Engineer: The target is bacterial adenylate kinase: MNLIFLGPPGAGKGTQANLLVGTYGIPQISTGDILRSAVANQTSLGITAKSYMDAGSLVPDEVVVGIVNERLAADDCAAGFILDGFPRTVAQADALGGMLQGAGRSIAHVISFEVDYAVLVDRLTGRRMCRACGRGFHVLYDRPSVEGRCDSCGGELYQRDDDKVETIRRRLDVYDEQTVPLKLYYERASLLRKVDALGSIESVSQSIQNIVASR

The starting minibinder is: QEEERDRLRHAYLMRTMRRIARRLRREGEPNVARYLRRARAMPARQLGMFVELQMDFYGIEEDDIATDQ

The two are predicted to dock like this:
Amino acid sequence: MNLIFLGPPGAGKGTQANLLVGTYGIPQISTGDILRSAVANQTSLGITAKSYMDAGSLVPDEVVVGIVNERLAADDCAAGFILDGFPRTVAQADALGGMLQGAGRSIAHVISFEVDYAVLVDRLTGRRMCRACGRGFHVLYDRPSVEGRCDSCGGELYQRDDDKVETIRRRLDVYDEQTVPLKLYYERASLLRKVDALGSIESVSQSIQNIVASR
Amino acid sequence: QEEERDRLRHAYLMRTMRRIARRLRREGEPNVARYLRRARAMPARQLGMFVELQMDFYGIEEDDIATDQ
């Protein structure tokens, strides 16, 4: 059961990955964790990646894919895995497929967490913070008793610059530019499975389990 | 325009990179000035990958740097 998760920030990928880990006993593999581990363990590829990082350079795709391949060869990945945050480019996706095929393995499903961006924007832009005590509120989901005022201390509530609509729209635009070619790649390979990421944790989990149970 | 969209992406990514840099300075990372210099010179697509790499390697989430006001 070899899975890739795709989705924008805030789409609930982490929550759903944890549920699959609990159900099927397969690990969630994050690019950050494997890079840090390879460097900490001073593997040949980890040392190479560290040298690029220290120079302020991108790590070449063959180095990143090699580190991922070393991680996926571990015994805990024998029944399957969930890749989150990798691949990020079509070149990485193609190299991953080739390495898996060489080991007699393949990706079974690329699960794309689909969310209406209007809803995601509302979720992110509705946050408010108290200037005085730092308590958080939401204009729709966790409203203060008095608009613009903190329930705990009476301080002024404000919207962080990162939660402004213009910033959120730019963050999503960056995500789309990076991800659209990857989605097209996996769709052409008949591996892309879209799930509606809106709804209860249980509903989304059921959609994913229906996908992984099918052929 | 696509060029204007690219410029806006770059500006957003550089703001994100500066927030990462502030955290890394607090943690004593010696290479921060180099990271900022290299990042500033990257086209937007490369900068996006570079920002993601920094966040992955140092275990930084976007919300972690957003709450550092």
């Amino acid at each position: 059961m070899n899975l890739i998760f795709l989705g924008p920030p805030g789409a609930g990928k982490g929550t759903q990955a944890n549920l699959l880990v609990g159900t099927y006993g397969i690990p969630q593999i994050s690019t950050g964790d494997i890079l840090r581990s390879a460097v900490a363990n001073q593997t040949s590829l980890g040392i190479t990646a560290k040298s690029y990082m220290d120079a302020g350079s991108l790590v070449p795709d063959e180095v990143v894919v090699g580190i991922v391949n070393e991680r996926l060869a571990a015994d805990d990945c024998a029944a399957g895995f969930i890749l989150d945050g990798f691949p990020r480019t079509v070149a990485q996706a193609d190299a991953l497929g080739g390495m898996l095929q060489g080991a007699g393995r393949s990706i079974a499903h690329v699960i794309s967490f689909e969310v209406d961006y209007a809803v995601l924007v509302d979720r992110l832009t509705g946050r408010r913070m108290c200037r005085a005590c730092g308590r958080g509120f939401h204009v729709l989901y966790d409203r203060p008793s008095v608009e613009g005022r903190c329930d705990s201390c009476g301080g002024e509530l404000y919207q962080r610059d990162d939660d402004k609509v213009e910033t959120i729209r730019r963050r999503l635009d960056v995500y789309d530019e990076q991800t659209v070619p990857l989605k097209l790649y996996y769709e052409r390979a008949s591996l892309l499975r879209k799930v509606d990421a809106l709804g209860s944790i249980e509903s989304v989990s059921q959609s994913i389990q229906n996908i992984v149970a099918s052929r | 325009q696509e060029e204007e969209r690219d410029r806006l992406r770059h500006a957003y990514l550089m703001r994100t990179m500066r927030r990462i840099a502030r955290r890394l300075r607090r943690e004593g990372e010696p290479n921060v000035a180099r990271y900022l210099r290299r990042a500033r010179a990257m086209p937007a697509r490369q900068l996006g990958m570079f920002v993601e790499l920094q966040m992955d390697f140092y275990g930084i989430e976007e919300d972690d740097i957003a709450t550092d006001q």

Analyst: All structures here are computed, and each change in binding is a model's prediction for that variant's interface, not a measurement.

Engineer: The first trial makes the swaps R38Q and A66L. The binder's Arg38 rests against the target's Gly56, and its Ala66 against Asp162. What happens?

Analyst: The predicted effect is strongly negative, and the model cannot place the binder reliably. Glutamine removes a charge and leucine adds greasy bulk beside an acid, so either could be responsible. The starting design remains the baseline.

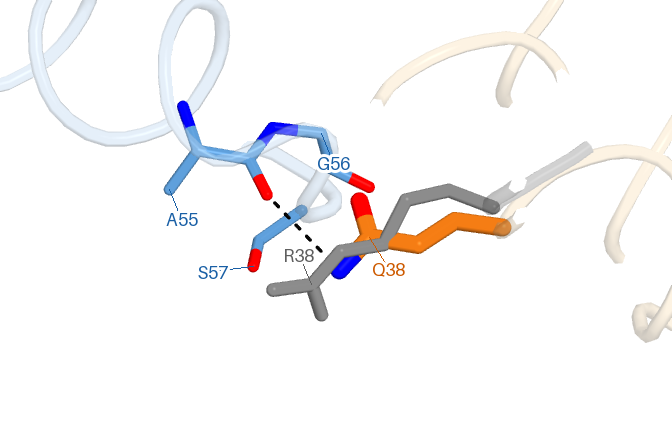
R38Q near the target's Ala55, Gly56 and Ser57, with the old side chain gray, the new one orange and target residues blue. Here and below, any dashes link polar atoms that lie close in one sampled model; only those that persist from model to model count as bonds in the text.

Engineer: Next come R45H and M49Q in the binder's third helix. Arg45 forms a salt bridge with the target's Glu177, and Met49 lies against its Leu58.

Analyst: This pair is expected to help greatly, and it becomes the baseline. His45 only grazes Glu177, while Gln49 brushes the target's Leu58, Thr89 and Gln178. Such faint contacts don't explain the gain, though glutamine may suit those partly polar surroundings.

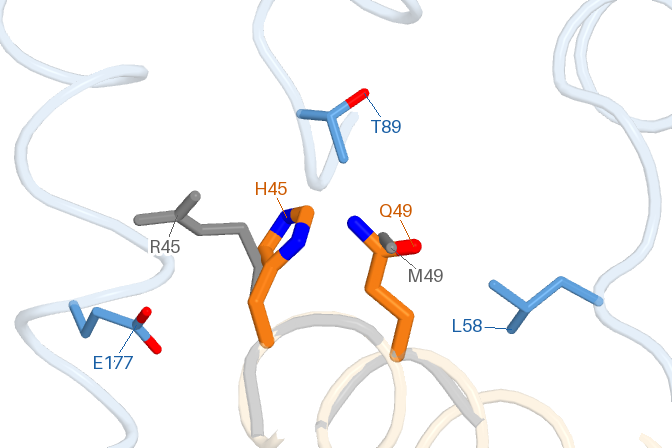
M49Q and R45H beside the target's Leu58, Thr89 and Glu177.

Engineer: What about R34A with Q49M? The binder's Arg34 hydrogen-bonds to the backbone of the target's Asp54 and touches Ala55, while Gln49 has just those light contacts.

Analyst: The variant is far inferior by the score, with no dependable placement. Alanine cannot supply arginine's side-chain hydrogen bond, and restoring methionine may undo the previous gain. The two effects can't be separated.

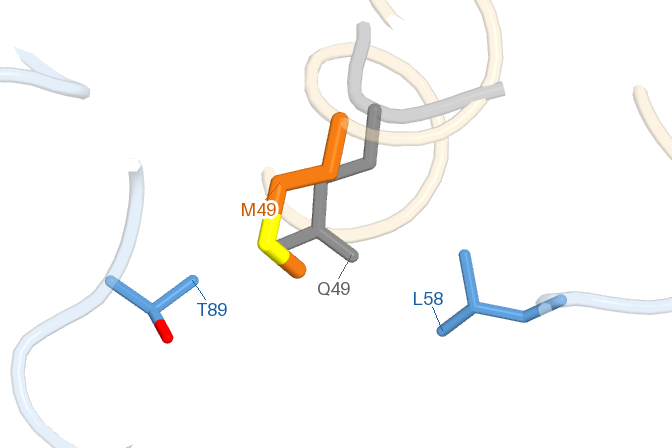
Q49M near the target's Leu58 and Thr89.

Engineer: Now L13N and Y35F. The binder's Leu13 touches the target's Val174, and its Tyr35 leans on Asp54 and Gly56.

Analyst: These are expected to hurt badly, leaving the binding arrangement uncertain. Asparagine is probably a poor partner for a hydrophobic valine, and phenylalanine lacks the hydroxyl that could engage the target's backbone.

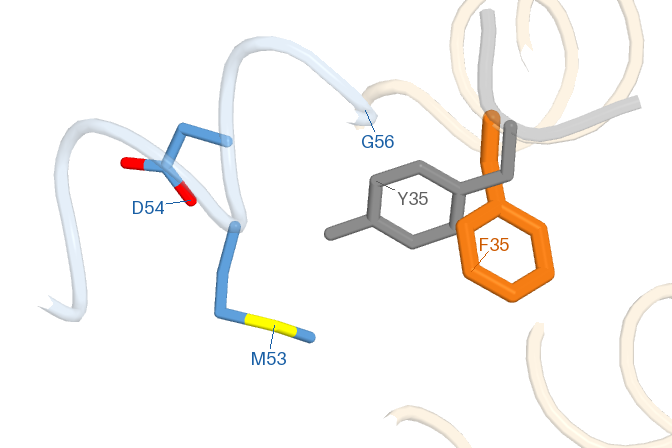
Y35F, with the variant laid onto the earlier design's pose, by the target's Met53, Asp54 and Gly56.

Engineer: Y12L and L13Q both sit in the binder's first helix. Tyr12 spans the target's Thr167, Arg170, Arg171 and Val174, and Leu13 shares that valine.

Analyst: The prediction is sharply negative, and no trustworthy complex emerges. Leucine likely covers less of that target helix than an aromatic ring does. Both polar replacements of Leu13 fare poorly, which suggests a hydrophobic preference, although neither comes alone.

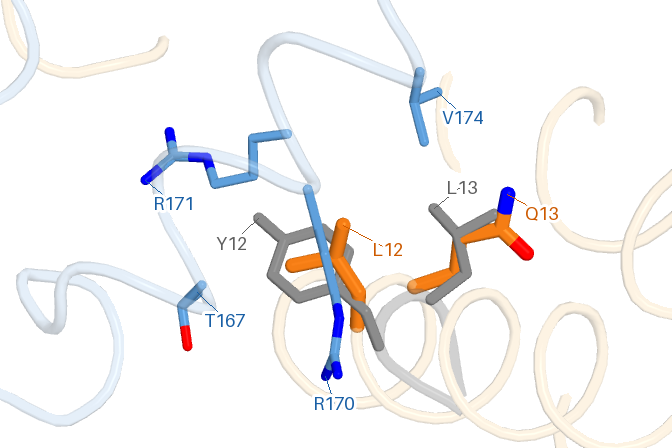
Y12L and L13Q facing the target's Thr167, Arg170, Arg171 and Val174.

Engineer: How do N31T and F57L fare? The binder's Asn31 touches the target's Asp54, and its Phe57 nestles among Leu35, Val39, Lys50 and Met53.

Analyst: By the score they are much inferior, and the binder's position becomes doubtful. Leucine may underfill the largely hydrophobic hollow around the ring. Threonine, being branched near the backbone, could also disturb the binder's second helix.

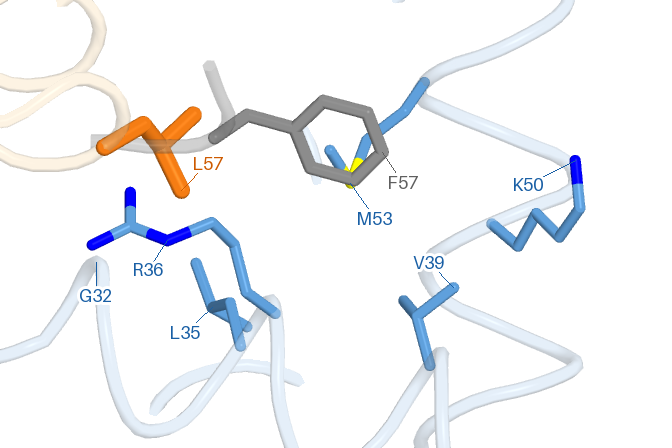
F57L among the target's Leu35, Val39, Lys50 and Met53.

Engineer: Then Q49V and D56S. The binder's Gln49 skims the target's Leu58, Thr89 and Gln178. Its Asp56 touches Gly32, makes a backbone hydrogen bond with Arg36 and forms a salt bridge with Arg88.

Analyst: A large negative effect is predicted, without a credible docking. Serine gives up the charge that pairs with Arg88, while valine removes a polar group and suits helices poorly. Either may matter.

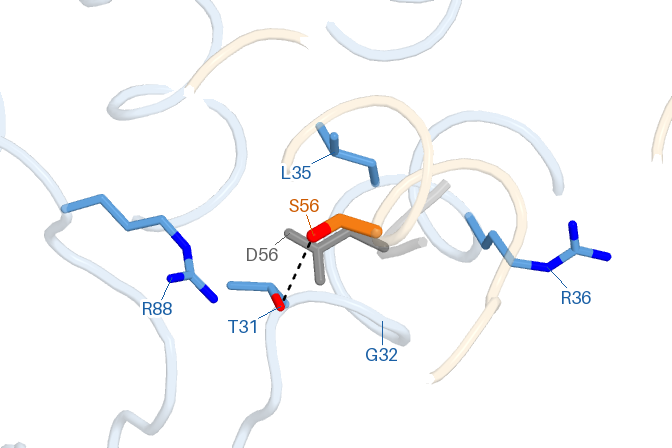
D56S near the target's Gly32, Arg36 and Arg88.

Engineer: This trial combines G48H, E52D and L53K. The binder's Gly48 grazes the target's Gln178, its Glu52 pairs with Arg88, and its Leu53 meets Met53, Leu58 and Val59.

Analyst: Together they are expected to hurt severely, and the model settles on no reliable arrangement. Lysine would put a charge into a hydrophobic patch, aspartate shortens the reach toward Arg88, and histidine may crowd Gln178. The blame could be shared.

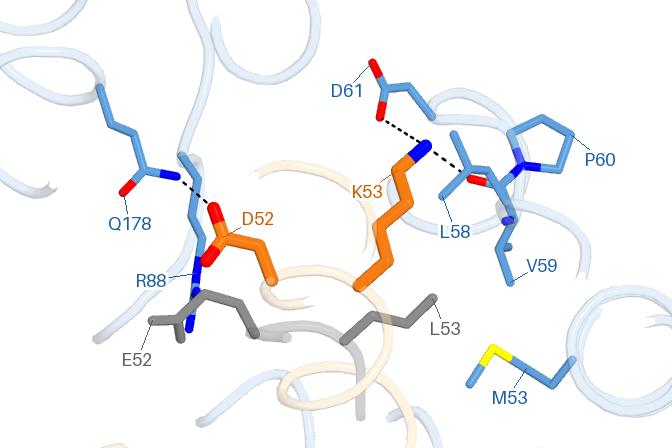
L53K and E52D by the target's Met53, Leu58, Val59 and Arg88.

Engineer: What of Y35W, R38K and T67D? The binder's Tyr35 touches the target's Asp54 and Gly56, Arg38 also meets Gly56, and Thr67 in the tail has no lasting contact.

Analyst: The predicted effect is positive, so all three enter the baseline. Trp35 hydrogen-bonds to the backbone of the target's Met53 and Asp54 while lying against both and Gly56. Lys38 adds a bond to the backbone of its Ala55. Those bonds plausibly outweigh the binder's Asp67 sitting near the like-charged target Asp161.

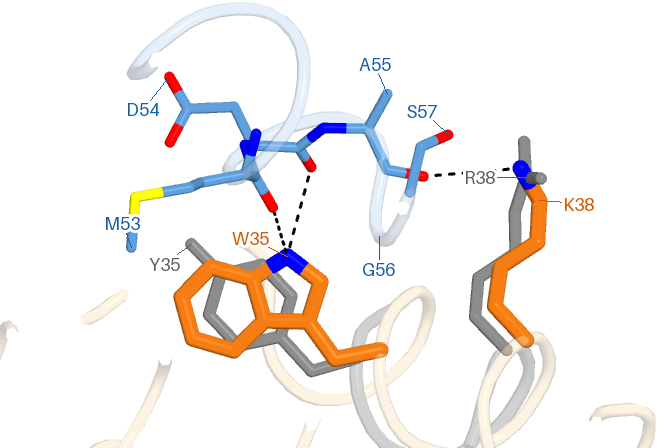
Y35W and R38K along the target's Met53 to Ser57.

Engineer: Next are A41Q, G48A and F57Y. The binder's Ala41 has no steady partner, and Gly48 makes a backbone hydrogen bond with the target's Gln178. Phe57 contacts the target's Leu35, Arg36, Val39, Lys50 and Met53, with a backbone bond to Arg36.

Analyst: The score is essentially unchanged, so the baseline stays. Gln41 finds no partner, Ala48 rests against Gln178, and Tyr57 keeps the same contacts. The hollow appears to accept either ring.

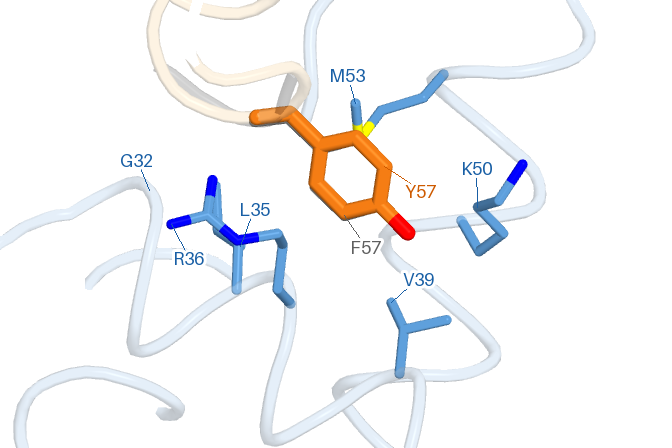
F57Y surrounded by the target's Leu35, Arg36, Val39, Lys50 and Met53.

Engineer: And R34F, W35M and G48S? The binder's Arg34 bonds to the backbone of the target's Asp54 and touches Ala55. Trp35 bonds to the backbone of Met53 and Asp54, and Gly48 still bonds with Gln178.

Analyst: That set is inferior by the score. Phe34 keeps the Ala55 contact but loses the hydrogen bond, Met35 has no stable contact, and Ser48 only brushes the target's Val174 and Gln178. Losing donors to the target's exposed backbone is a likely cause.

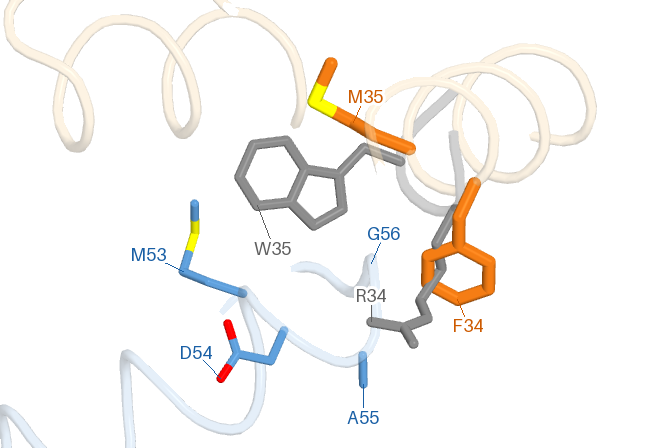
W35M and R34F opposite the target's Met53, Asp54, Ala55 and Gly56.

Engineer: Now G48A comes with Q54L. The binder's Gly48 has its backbone bond with the target's Gln178, and its Gln54 just reaches the target's Met53.

Analyst: These swaps are expected to help, and both join the baseline. Ala48 sits against Gln178, while Leu54 still only grazes Met53. Elsewhere, the binder's Arg9 gains a salt bridge to the target's Glu177, though Trp35 and Lys38 lose some contacts. Both new residues favor helices and may steady the fold, but G48A also appears in an earlier neutral trial, so it can't take the credit.

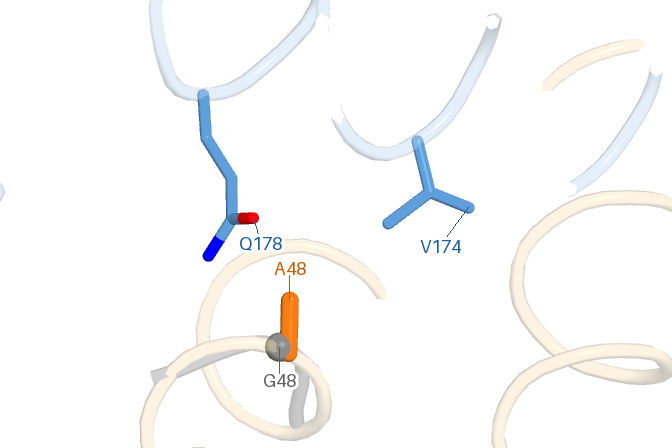
G48A next to the target's Val174 and Gln178.

Engineer: Consider R9H, R15H and M42N. The binder's Arg9 forms salt bridges with the target's Asp173 and Glu177 and touches Val174. Arg15 pairs with the target's Asp162 and bonds to Thr167, while Met42 skims its Gly56.

Analyst: Here the predicted effect is negative. His9 still touches Asp173 and Val174 but offers Glu177 only a hydrogen bond. His15 scarcely reaches Asp162, and Asn42 has no regular partner. Short, mostly uncharged histidine is probably a poor substitute for arginine opposite these acids.

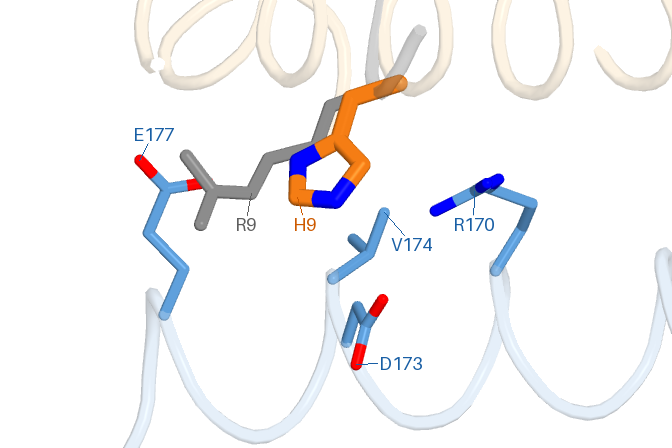
R9H facing the target's Asp173, Val174 and Glu177.

Engineer: What happens with R25E, H45R and F57Y? The binder's Arg25 and His45 have no steady target contact in this baseline, and Phe57 occupies its hollow.

Analyst: The predicted effect is neutral, and the baseline holds. Glu25 finds no partner, Arg45 regains the salt bridge with the target's Glu177, and Tyr57 matches the old contacts. A few contacts elsewhere disappear, perhaps offsetting the bridge.

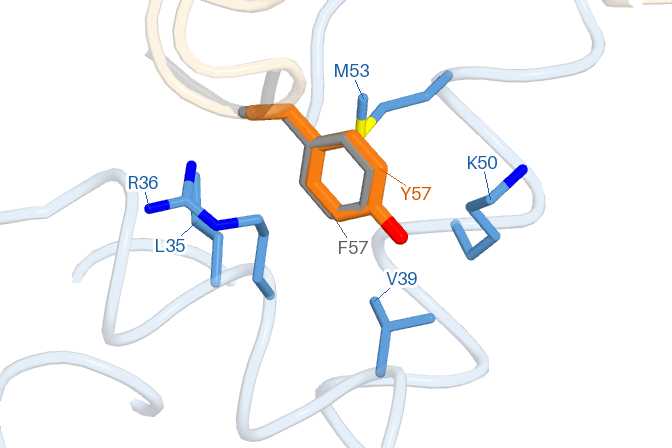
F57Y with the target's Leu35, Arg36, Val39, Lys50 and Met53.

Engineer: Suppose F57Y comes with D68E. The binder's Phe57 sits in the same hollow, and Asp68 in the tail holds no target residue.

Analyst: They are expected to make no real difference, and neither is kept. Tyr57 reproduces the ring's contacts and Glu68 makes none that last. The added hydroxyl seems to find nothing useful.

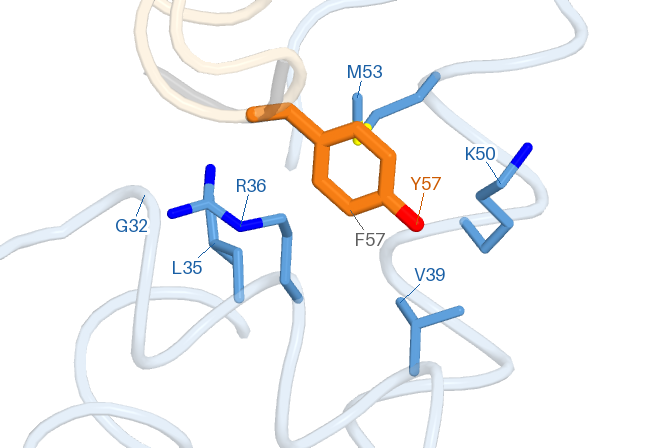
F57Y near the target's Gly32, Leu35, Arg36, Val39 and Met53.

Engineer: How about H45R and Q46E? The binder's His45 lacks a steady partner, and its Gln46 lies against the target's Leu58.

Analyst: This variant is about level with the baseline, which stays. Arg45 bridges to the target's Glu177, and Glu46 preserves the Leu58 contact, probably because it has glutamine's shape. The bridge may add little because the binder's Arg9 already pairs with that acid.

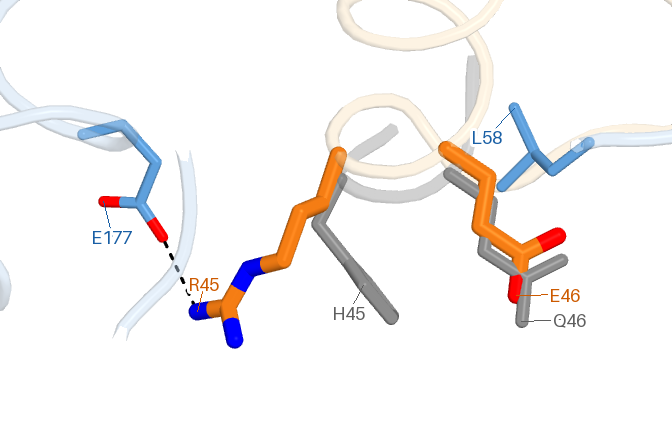
Q46E and H45R beside the target's Leu58 and Glu177.

Engineer: And H45R with only F57Y? The binder's His45 is still unengaged, and Phe57 is still among the target's Leu35, Arg36, Val39, Lys50 and Met53.

Analyst: No meaningful change is predicted, so neither is adopted. The Glu177 bridge returns and the ring's contacts persist. Since every return to Arg45 comes in a neutral trial, the early gain may owe more to Gln49, though no trial isolates it.

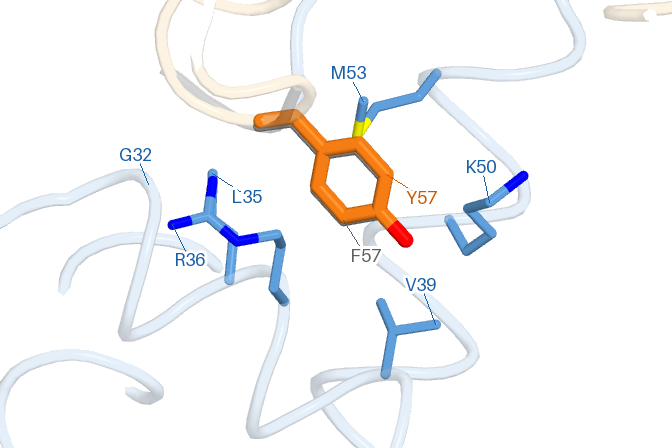
F57Y set against the target's Leu35, Arg36, Val39, Lys50 and Met53.

Engineer: Which design is best overall?

Analyst: It carries Y35W, R38K, R45H, G48A, M49Q, Q54L and T67D, and is far superior to the start by the score, with a confidently predicted interface. Its sequence is: QEEERDRLRHAYLMRTMRRIARRLRREGEPNVARWLRKARAMPAHQLAQFVELLMDFYGIEEDDIADDQ

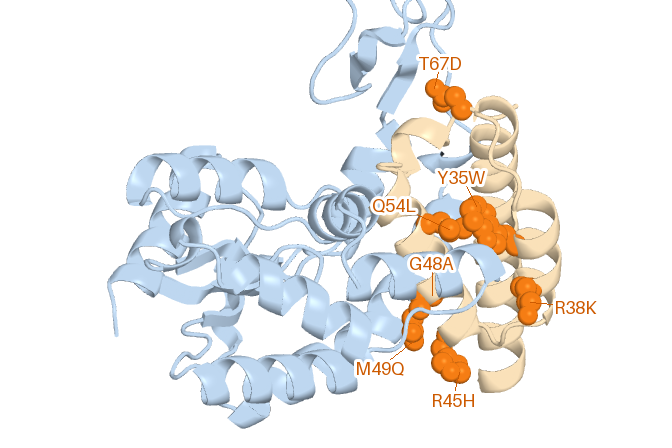
The whole final complex, with the target pale blue, the binder pale orange and side chains that differ from the start as orange spheres.

Engineer: So what does this target want from a binder?

Analyst: With the caution that every trial mixes swaps, the predictions favor long, positive side chains at binder positions 9 and 15, facing the target's Asp173, Glu177 and Asp162. Nearby, they favor aromatic Tyr12 and hydrophobic Leu13 over the target's Val174.

In the binder's second helix, they favor hydrogen-bond donors such as Arg34 and Trp35 against the backbone of the target's Met53 and Asp54, with a positive residue at 38.

In the third helix, they favor hydrophobic Leu53 against the target's Met53 and Val59, phenylalanine or tyrosine at 57 in the hollow by its Leu35 and Val39, and acidic Glu52 and Asp56 toward its Arg88. Small Ala48 and polar Gln49 suit the area near the target's Gln178, while binder position 45 takes histidine or arginine.

The predictions argue against shrinking the rings at 12 and 57, putting polar or charged groups at 13 and 53, stripping the donors at 34 and 35, and giving up the salt bridges at 9, 15 and 56.